Biochemist: The target is a transposase IS200-like domain-containing protein from Weeksellaceae, possibly just one domain of it: MQIREQHLEESRFYHIYNRGINGQPIFLNDNHYKFFLKKTEKYLLSYFDIYAYCLMRNHFHFLLRTKELDPDIFPKSNGKTQGLHSAHHVYSKQLGKLISSYTQAFNKVEKRHGPLLESP

The starting nanobody, numbered sequentially along the chain, is: QVQLQESGGGLVQTGGSLRLSCKASGRYFSAYSVAWSRQAPGKQREFVASISNSGSTTYYSGSVKGRFTVSRDNAKETVYLQMNDLKPEDSAVYYCAAVLLGRDIRRLELFDYWGRGTQVTVSS

Predicted structure:
Amino acid sequence: MQIREQHLEESRFYHIYNRGINGQPIFLNDNHYKFFLKKTEKYLLSYFDIYAYCLMRNHFHFLLRTKELDPDIFPKSNGKTQGLHSAHHVYSKQLGKLISSYTQAFNKVEKRHGPLLESP
Amino acid sequence: QVQLQESGGGLVQTGGSLRLSCKASGRYFSAYSVAWSRQAPGKQREFVASISNSGSTTYYSGSVKGRFTVSRDNAKETVYLQMNDLKPEDSAVYYCAAVLLGRDIRRLELFDYWGRGTQVTVSS
């Protein structure tokens, strides 16, 4: 299975995909889908427009467009956010927060440990 | 994270028409699916119609299919319910509700955000 490797820039479309390690289920019931969508709301909506999505038992897809970053929060150099605050880092961090937060919630209720989803 | 406000209710004679609006506050409205429900006095809340976040999929209860049309204008952050050929049985408080993305938008229990409702009264 291909791990997605894309350089994330402002105002661009991306197909974001991830799946359970070894094809394992990542959504077992309606509560898991609700957890995931609440985390999506919390971590993604300020940074992405969601154009399409697919939440399957063992994987998910998003078609996203990255929003323009607020220069008052993310100062730009040479007209772009650079360095440790590069656009790629900002967006990747939010996607990582979604994955990490959902994994913690899933592990808690399913009484398991360790990673749930394949590494990017 | 989304707030909803219904409008367009009122008194109308049997056979008449009304158009309800569900206005959302928030920049993320295009990510939410919306459902209309209604509740008459002494009755259970019932599903009326729903529309997906993209607008590509709609559902209707059997009692309103062919008479009601749900639509949305994401630029105006508004969902509409056009109600034609109204009957006294359609009298109720109408509520709109929203859920992020929406896996099954006919199940009202899955909707997280609810408006305060607008009264529709259909006289004989």
């Amino acid at each position: 299975m291909q791990i997605r490797e894309q350089h994330l820039e402002e105002s661009r479309f991306y197909h974001i995909y991830n799946r359970g390690i070894n094809g394992q289920p990542i959504f077992l019931n309606d509560n898991h889908y609700k957890f995931f969508l609440k985390k999506t709301e919390k971590y993604l909506l300020s940074y992405f427009d969601i154009y399409a999505y697919c939440l399957m038992r063992n994987h998910f897809h998003f078609l996203l467009r990255t929003k323009e970053l607020d220069p008052d929060i993310f100062p730009k150099s040479n007209g772009k956010t650079q360095g440790l605050h590069s656009a790629h880092h900002v967006y990747s961090k939010q996607l990582g927060k979604l994955i990490s937060s959902y994994t913690q919630a899933f592990n808690k209720v399913e009484k398991r440990h360790g990673p749930l989803l394949e590494s990017p | 994270q989304v707030q909803l406000q219904e409008s367009g209710g009122g008194l109308v004679q049997t056979g008449g028409s009304l158009r309800l609006s569900c206005k959302a506050s928030g920049r993320y409205f295009s990510a939410y699916s919306v459902a209309w429900s209604r509740q008459a006095p002494g009755k259970q809340r019932e599903f009326v119609a729903s529309i997906s976040n993209s607008g590509s999929t709609t559902y209707y209860s059997g009692s309103v299919k062919g008479r009601f049309t749900v639509s949305r204008d994401n630029a105006k952050e508004t969902v509409y319910l056009q109600m034609n050929d109204l009957k006294p049985e359609d009298s109720a408080v109408y509520y709109c509700a929203a859920v992020l993305l929406g896996r099954d938008i006919r199940r009202l229990e899955l909707f997280d955000y609810w408006g305060r409702g607008t009264q529709v009264t259909v006289s004989s």

Structural biologist: Every structure and outcome here reflects a computed view of the interface rather than a laboratory measurement.

Biochemist: How does R103L, in CDR3, look for binding?

Structural biologist: Promising: predicted binding improves, so this becomes the template. The arginine forms a salt bridge with target D30 and rests against Y33. Leucine gives up the bridge, keeps Y33 and adds a backbone hydrogen bond to the target's strand residue Y53, which may outweigh the loss.

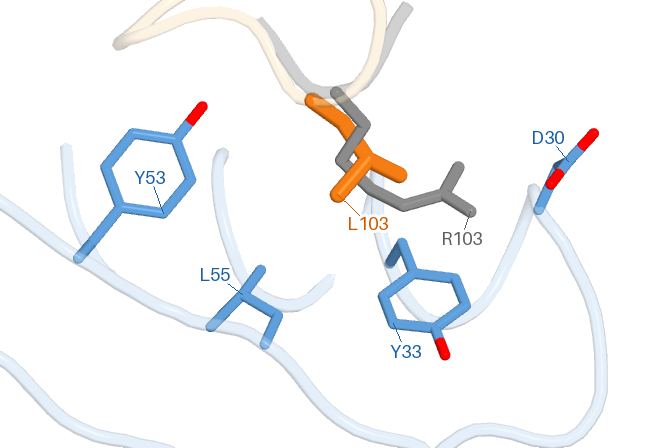
R103L near target D30, Y33, Y53 and L55, with the old side chain gray, the new one orange and target residues blue. Here and below, any dashes link polar atoms that lie close in one sampled model; only those that persist from model to model count as bonds in the text.

Biochemist: Does D112L gain or lose affinity relative to that template?

Structural biologist: It gains a great deal of predicted affinity and is carried forward. In the template, this CDR3 aspartate merely leans on target K38, while leucine lies against both K34 and K38. The hydrocarbon stems of those helical lysines probably suit a nonpolar partner. Binder L100 also gains a backbone hydrogen bond to target Y53.

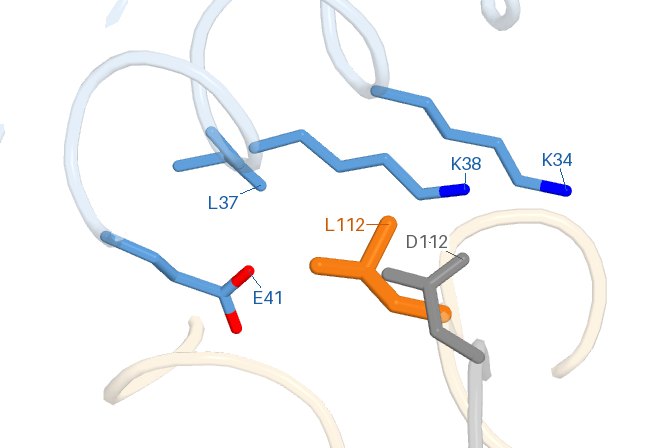
D112L beside target K34, L37, K38 and E41.

Biochemist: Would L112H tighten or loosen the grip?

Structural biologist: Loosen it sharply, the prediction says. Histidine touches the same target lysines, and binder Y113 gains a hydrogen bond to target K38, but a polar ring presumably covers the stems less well.

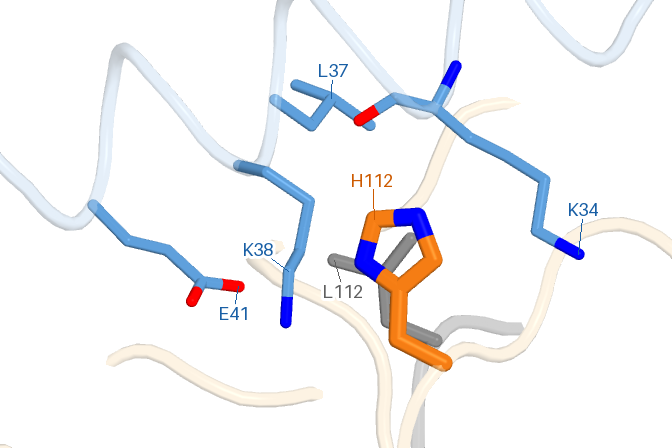
L112H beside target K34, L37, K38 and E41.

Biochemist: Is Y28G, in CDR1, an upgrade?

Structural biologist: No, a major predicted downgrade. Tyrosine rests on target L45 and hydrogen-bonds to S46, where a helix gives way to a loop. Glycine holds neither and may also make CDR1 floppier.

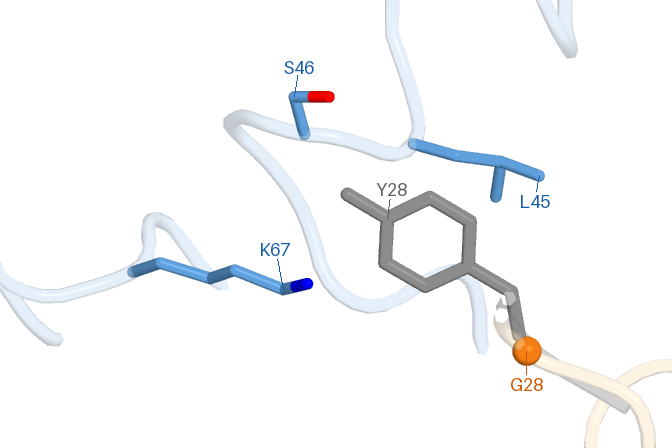
Y28G near target L45, S46 and K67.

Biochemist: Say we revert with L103R. Gain, loss, or no real change?

Structural biologist: No real change is expected, so leucine stays. Here it contacts target Y53 and C54, whereas arginine only grazes Y53. The contacts don't explain the tie, but leucine's earlier advantage seems to depend on context.

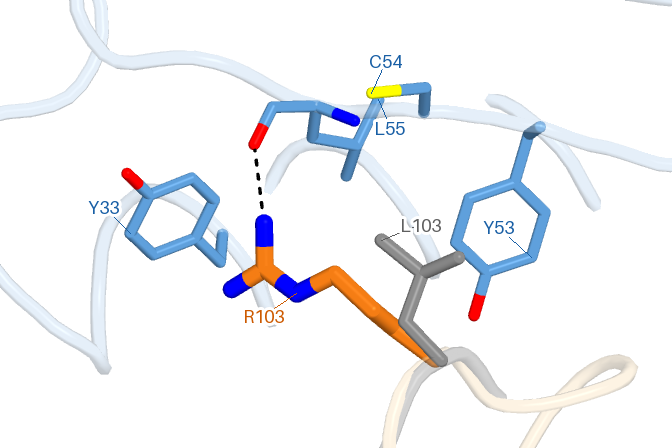
L103R near target Y33, Y53, C54 and L55.

Biochemist: What is the outlook for V99Y?

Structural biologist: Very poor; modelled binding deteriorates badly. This CDR3 valine just brushes target L37. Tyrosine adds a hydrogen bond to target Y53, but its bulk may disturb the loop's fit.

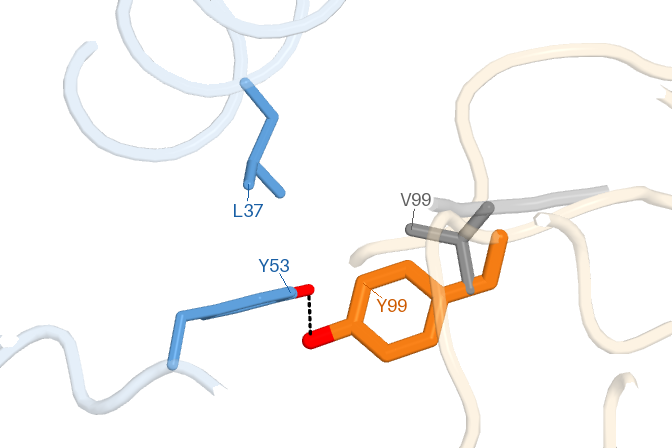
V99Y near target L37 and Y53.

Biochemist: Does the L112Q variant gain or lose affinity?

Structural biologist: It loses heavily in the prediction. Glutamine leaves target K34 and K38 to touch L37 and hydrogen-bond to E41. Aspartate, histidine and glutamine all trail leucine, suggesting that nonpolar cover for the lysines matters more than polar bonds.

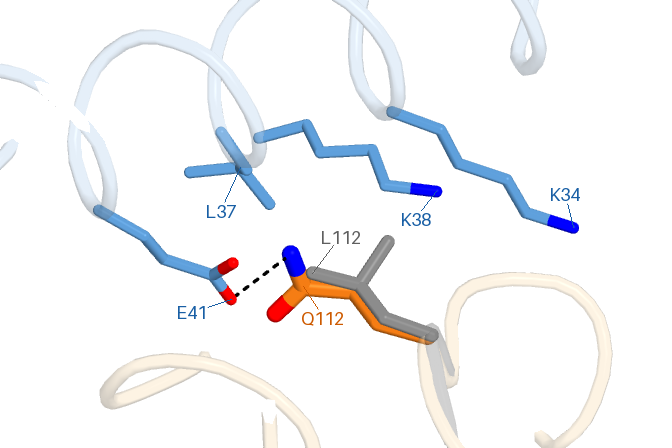
L112Q among target K34, L37, K38 and E41.

Biochemist: Would L101F make the hold tighter or looser?

Structural biologist: Much looser, as modelled. This CDR3 leucine sits against I50, A52 and Y53 on a target strand. Phenylalanine shifts to Y51 and A52 and makes a backbone hydrogen bond to Y53, but loses I50. Both side chains are hydrophobic, so shape probably decides.

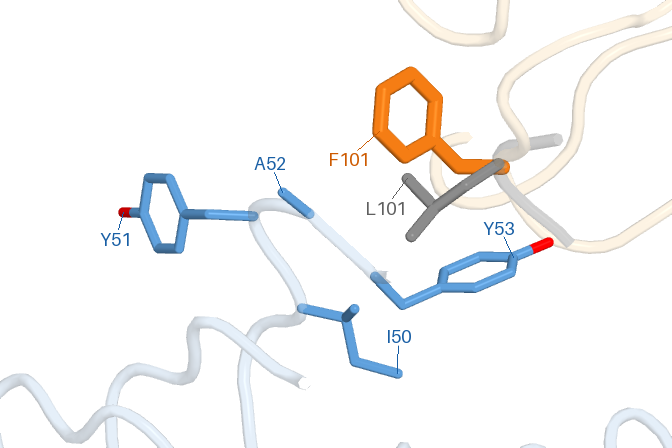
L101F against target I50, Y51, A52 and Y53.

Biochemist: Does Y28R count as an upgrade?

Structural biologist: No, a predicted downgrade, though milder than glycine. Arginine preserves the contact with target L45 and the hydrogen bond to S46, but brings positive charge near the target's K67. Repulsion could account for the cost.

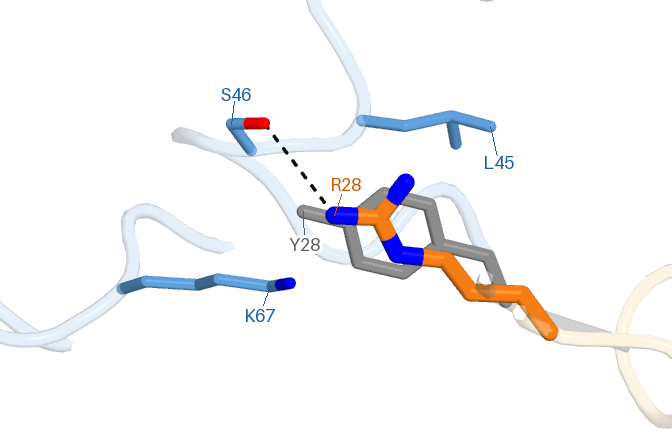
Y28R near target L45, S46 and K67.

Biochemist: Suppose we put in E109Y. Gain, loss, or neither?

Structural biologist: A large computed loss. This CDR3 glutamate makes a backbone hydrogen bond to target K34, despite lying near the similarly charged D30. With tyrosine, no reliable binding arrangement emerges, so the cause is unclear.

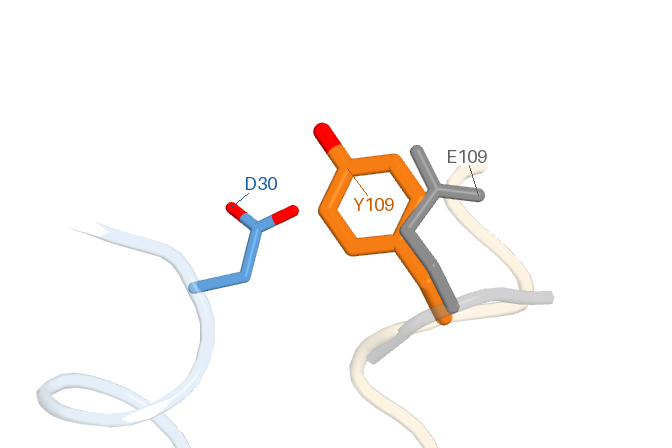
E109Y near target D30.

Biochemist: How does F111G look?

Structural biologist: Poor, with a steep fall in predicted binding. Either residue only skims target K34, so direct contacts don't explain it. The ring may brace CDR3 from within the nanobody.

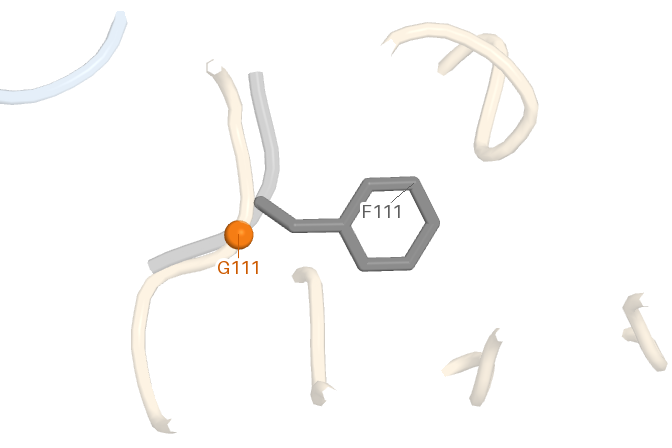
F111G, with no target residue close enough to draw.

Biochemist: Is affinity gained or lost with R27K?

Structural biologist: Neither; predicted affinity is conserved, and the template keeps arginine. Neither residue at this CDR1 position engages the target consistently, and the charge is the same.

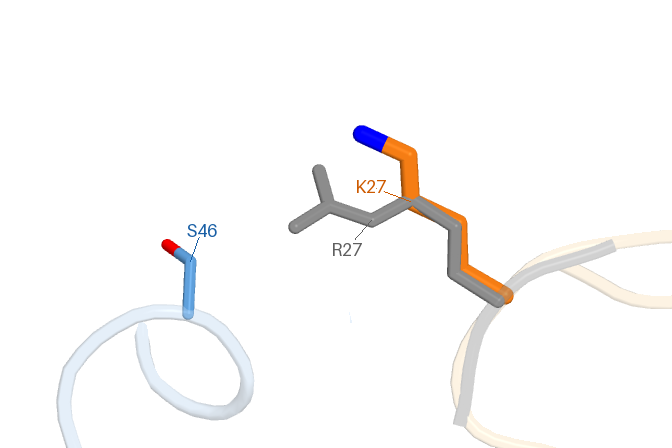
R27K near target S46.

Biochemist: Would L100F tighten or loosen things?

Structural biologist: Loosen them considerably, by prediction. This CDR3 leucine nestles against the target's helical T40 and L45 while its backbone hydrogen-bonds to Y53. Phenylalanine keeps T40 and L45 and reaches I50, but the hydrogen bond goes. The larger ring may push the backbone out of position.

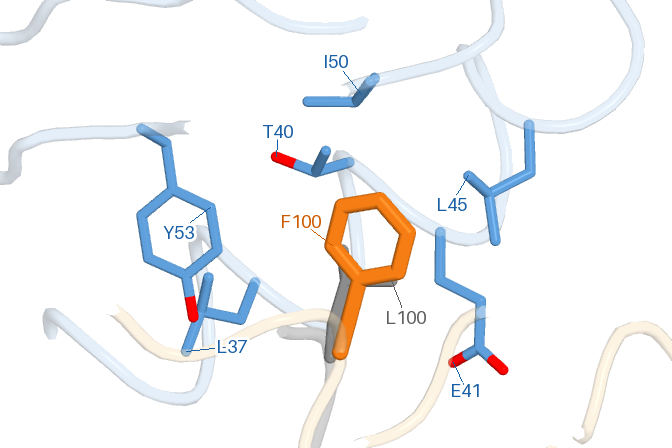
L100F among target L37, T40, E41, L45, I50 and Y53.

Biochemist: Is L110W an upgrade?

Structural biologist: No, the model makes it a downgrade. In CDR3, leucine lies against target D30, while tryptophan touches Y33 instead. Binder L103 also loses contact with target Y53, perhaps through crowding.

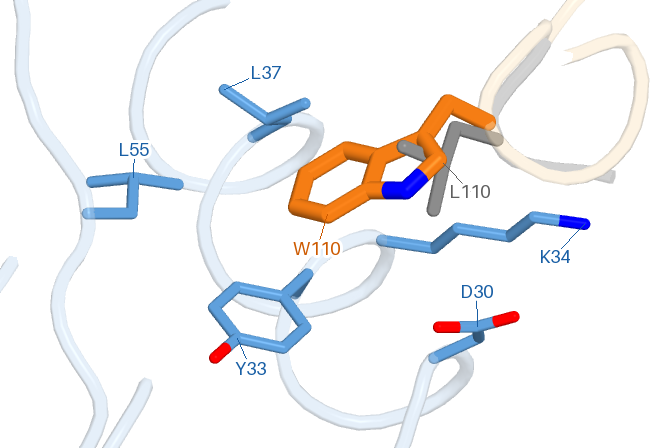
L110W near target D30, Y33, K34, L37 and L55.

Biochemist: Say we engineer in R107S. Gain, loss, or no real change?

Structural biologist: A predicted loss. This CDR3 arginine forms a salt bridge with target D30, whereas short, neutral serine finds no lasting partner. Binder L103 slips off target Y53 too, so the bridge may help anchor the loop.

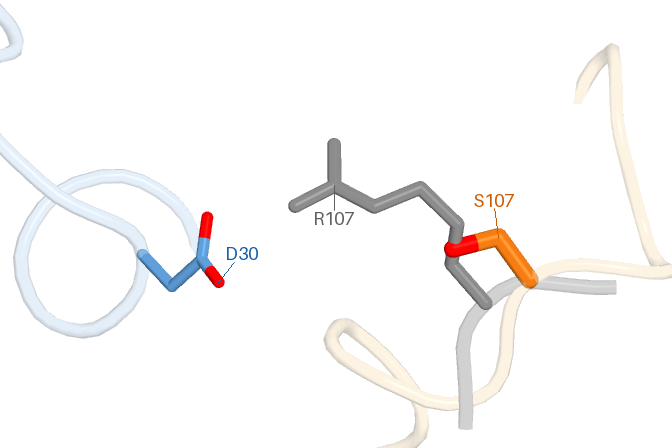
R107S near target D30.

Biochemist: And how does I105L look for binding?

Structural biologist: Promising: computed binding improves, and this becomes the template. Neither residue at this CDR3 position has a stable target contact, but binder L103 now settles against target Y33. Moving the side chain's branch point away from the backbone may let the loop seat better.

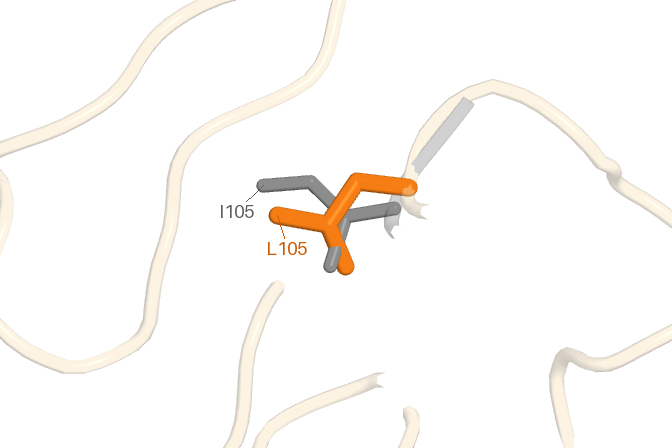
I105L, with no target residue near enough to show.

Biochemist: Against that template, does L101E gain or lose affinity?

Structural biologist: It loses a great deal of modelled affinity. Leucine's fit against target I50, A52 and Y53 gives way to glancing contact with Y51 and Y53. Binder G102 loses its backbone hydrogen bond to target Y53, and binder L103 leaves target Y33 and L55. A charge on this largely nonpolar surface seems to dislodge the whole segment.

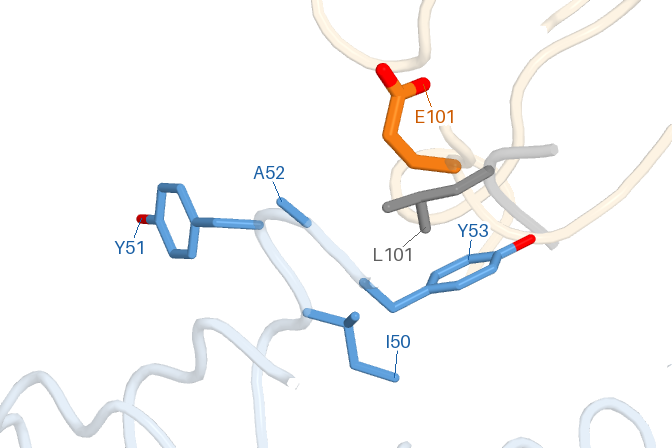
L101E beside target I50, Y51, A52 and Y53.

Biochemist: Would L100K tighten or loosen the grip?

Structural biologist: Loosen it drastically, the prediction suggests. Leucine contacts target T40 and L45 and bonds through its backbone to Y53; with lysine, the model cannot place the binder convincingly. Taken with phenylalanine, that hints at a need for a compact nonpolar residue.

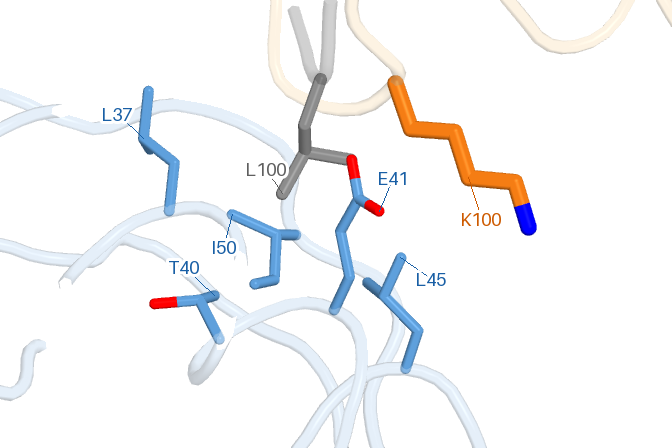
L100K near target L37, T40, E41, L45 and I50.

Biochemist: Which design comes out best overall?

Structural biologist: R103L+I105L+D112L, whose interface is confidently modelled and whose predicted binding far exceeds the starting nanobody's: QVQLQESGGGLVQTGGSLRLSCKASGRYFSAYSVAWSRQAPGKQREFVASISNSGSTTYYSGSVKGRFTVSRDNAKETVYLQMNDLKPEDSAVYYCAAVLLGLDLRRLELFLYWGRGTQVTVSS

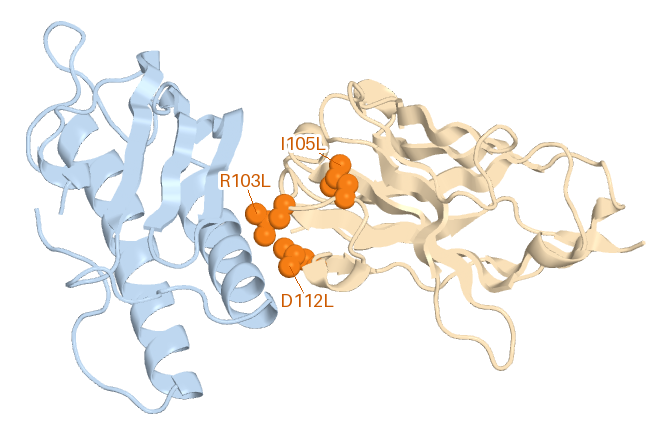
The final complex, with the target pale blue, the binder pale orange and side chains that differ from the start as orange spheres.

Biochemist: So what does this target want from a binder?

Structural biologist: The predictions favor a leucine-rich CDR3. Binder L100 fits target T40 and L45, binder L101 fits the strand at I50, A52 and Y53, and binder L112 covers target K34 and K38. Binder L103 meets target Y33, Y53 and L55, though its advantage over arginine depends on context. The backbones of binder L100 and G102 hydrogen-bond to target Y53.

Around that core, they favor binder R107 and L110 against target D30, and binder Y28 against target L45 and S46. Binder Y32 and Y113 hydrogen-bond to target E41, but neither is varied. Binder V99, L105, E109 and F111 are preferred despite limited or no direct contact, possibly because they shape the loop.

The predictions disfavor aromatic bulk at binder positions 99, 100, 101, 109 and 110, lysine at 100, glutamate at 101, polar residues at 112, serine at 107, arginine at 28, and glycine at 28 or 111. A new hydrogen bond does not appear to make up for a poorer nonpolar fit.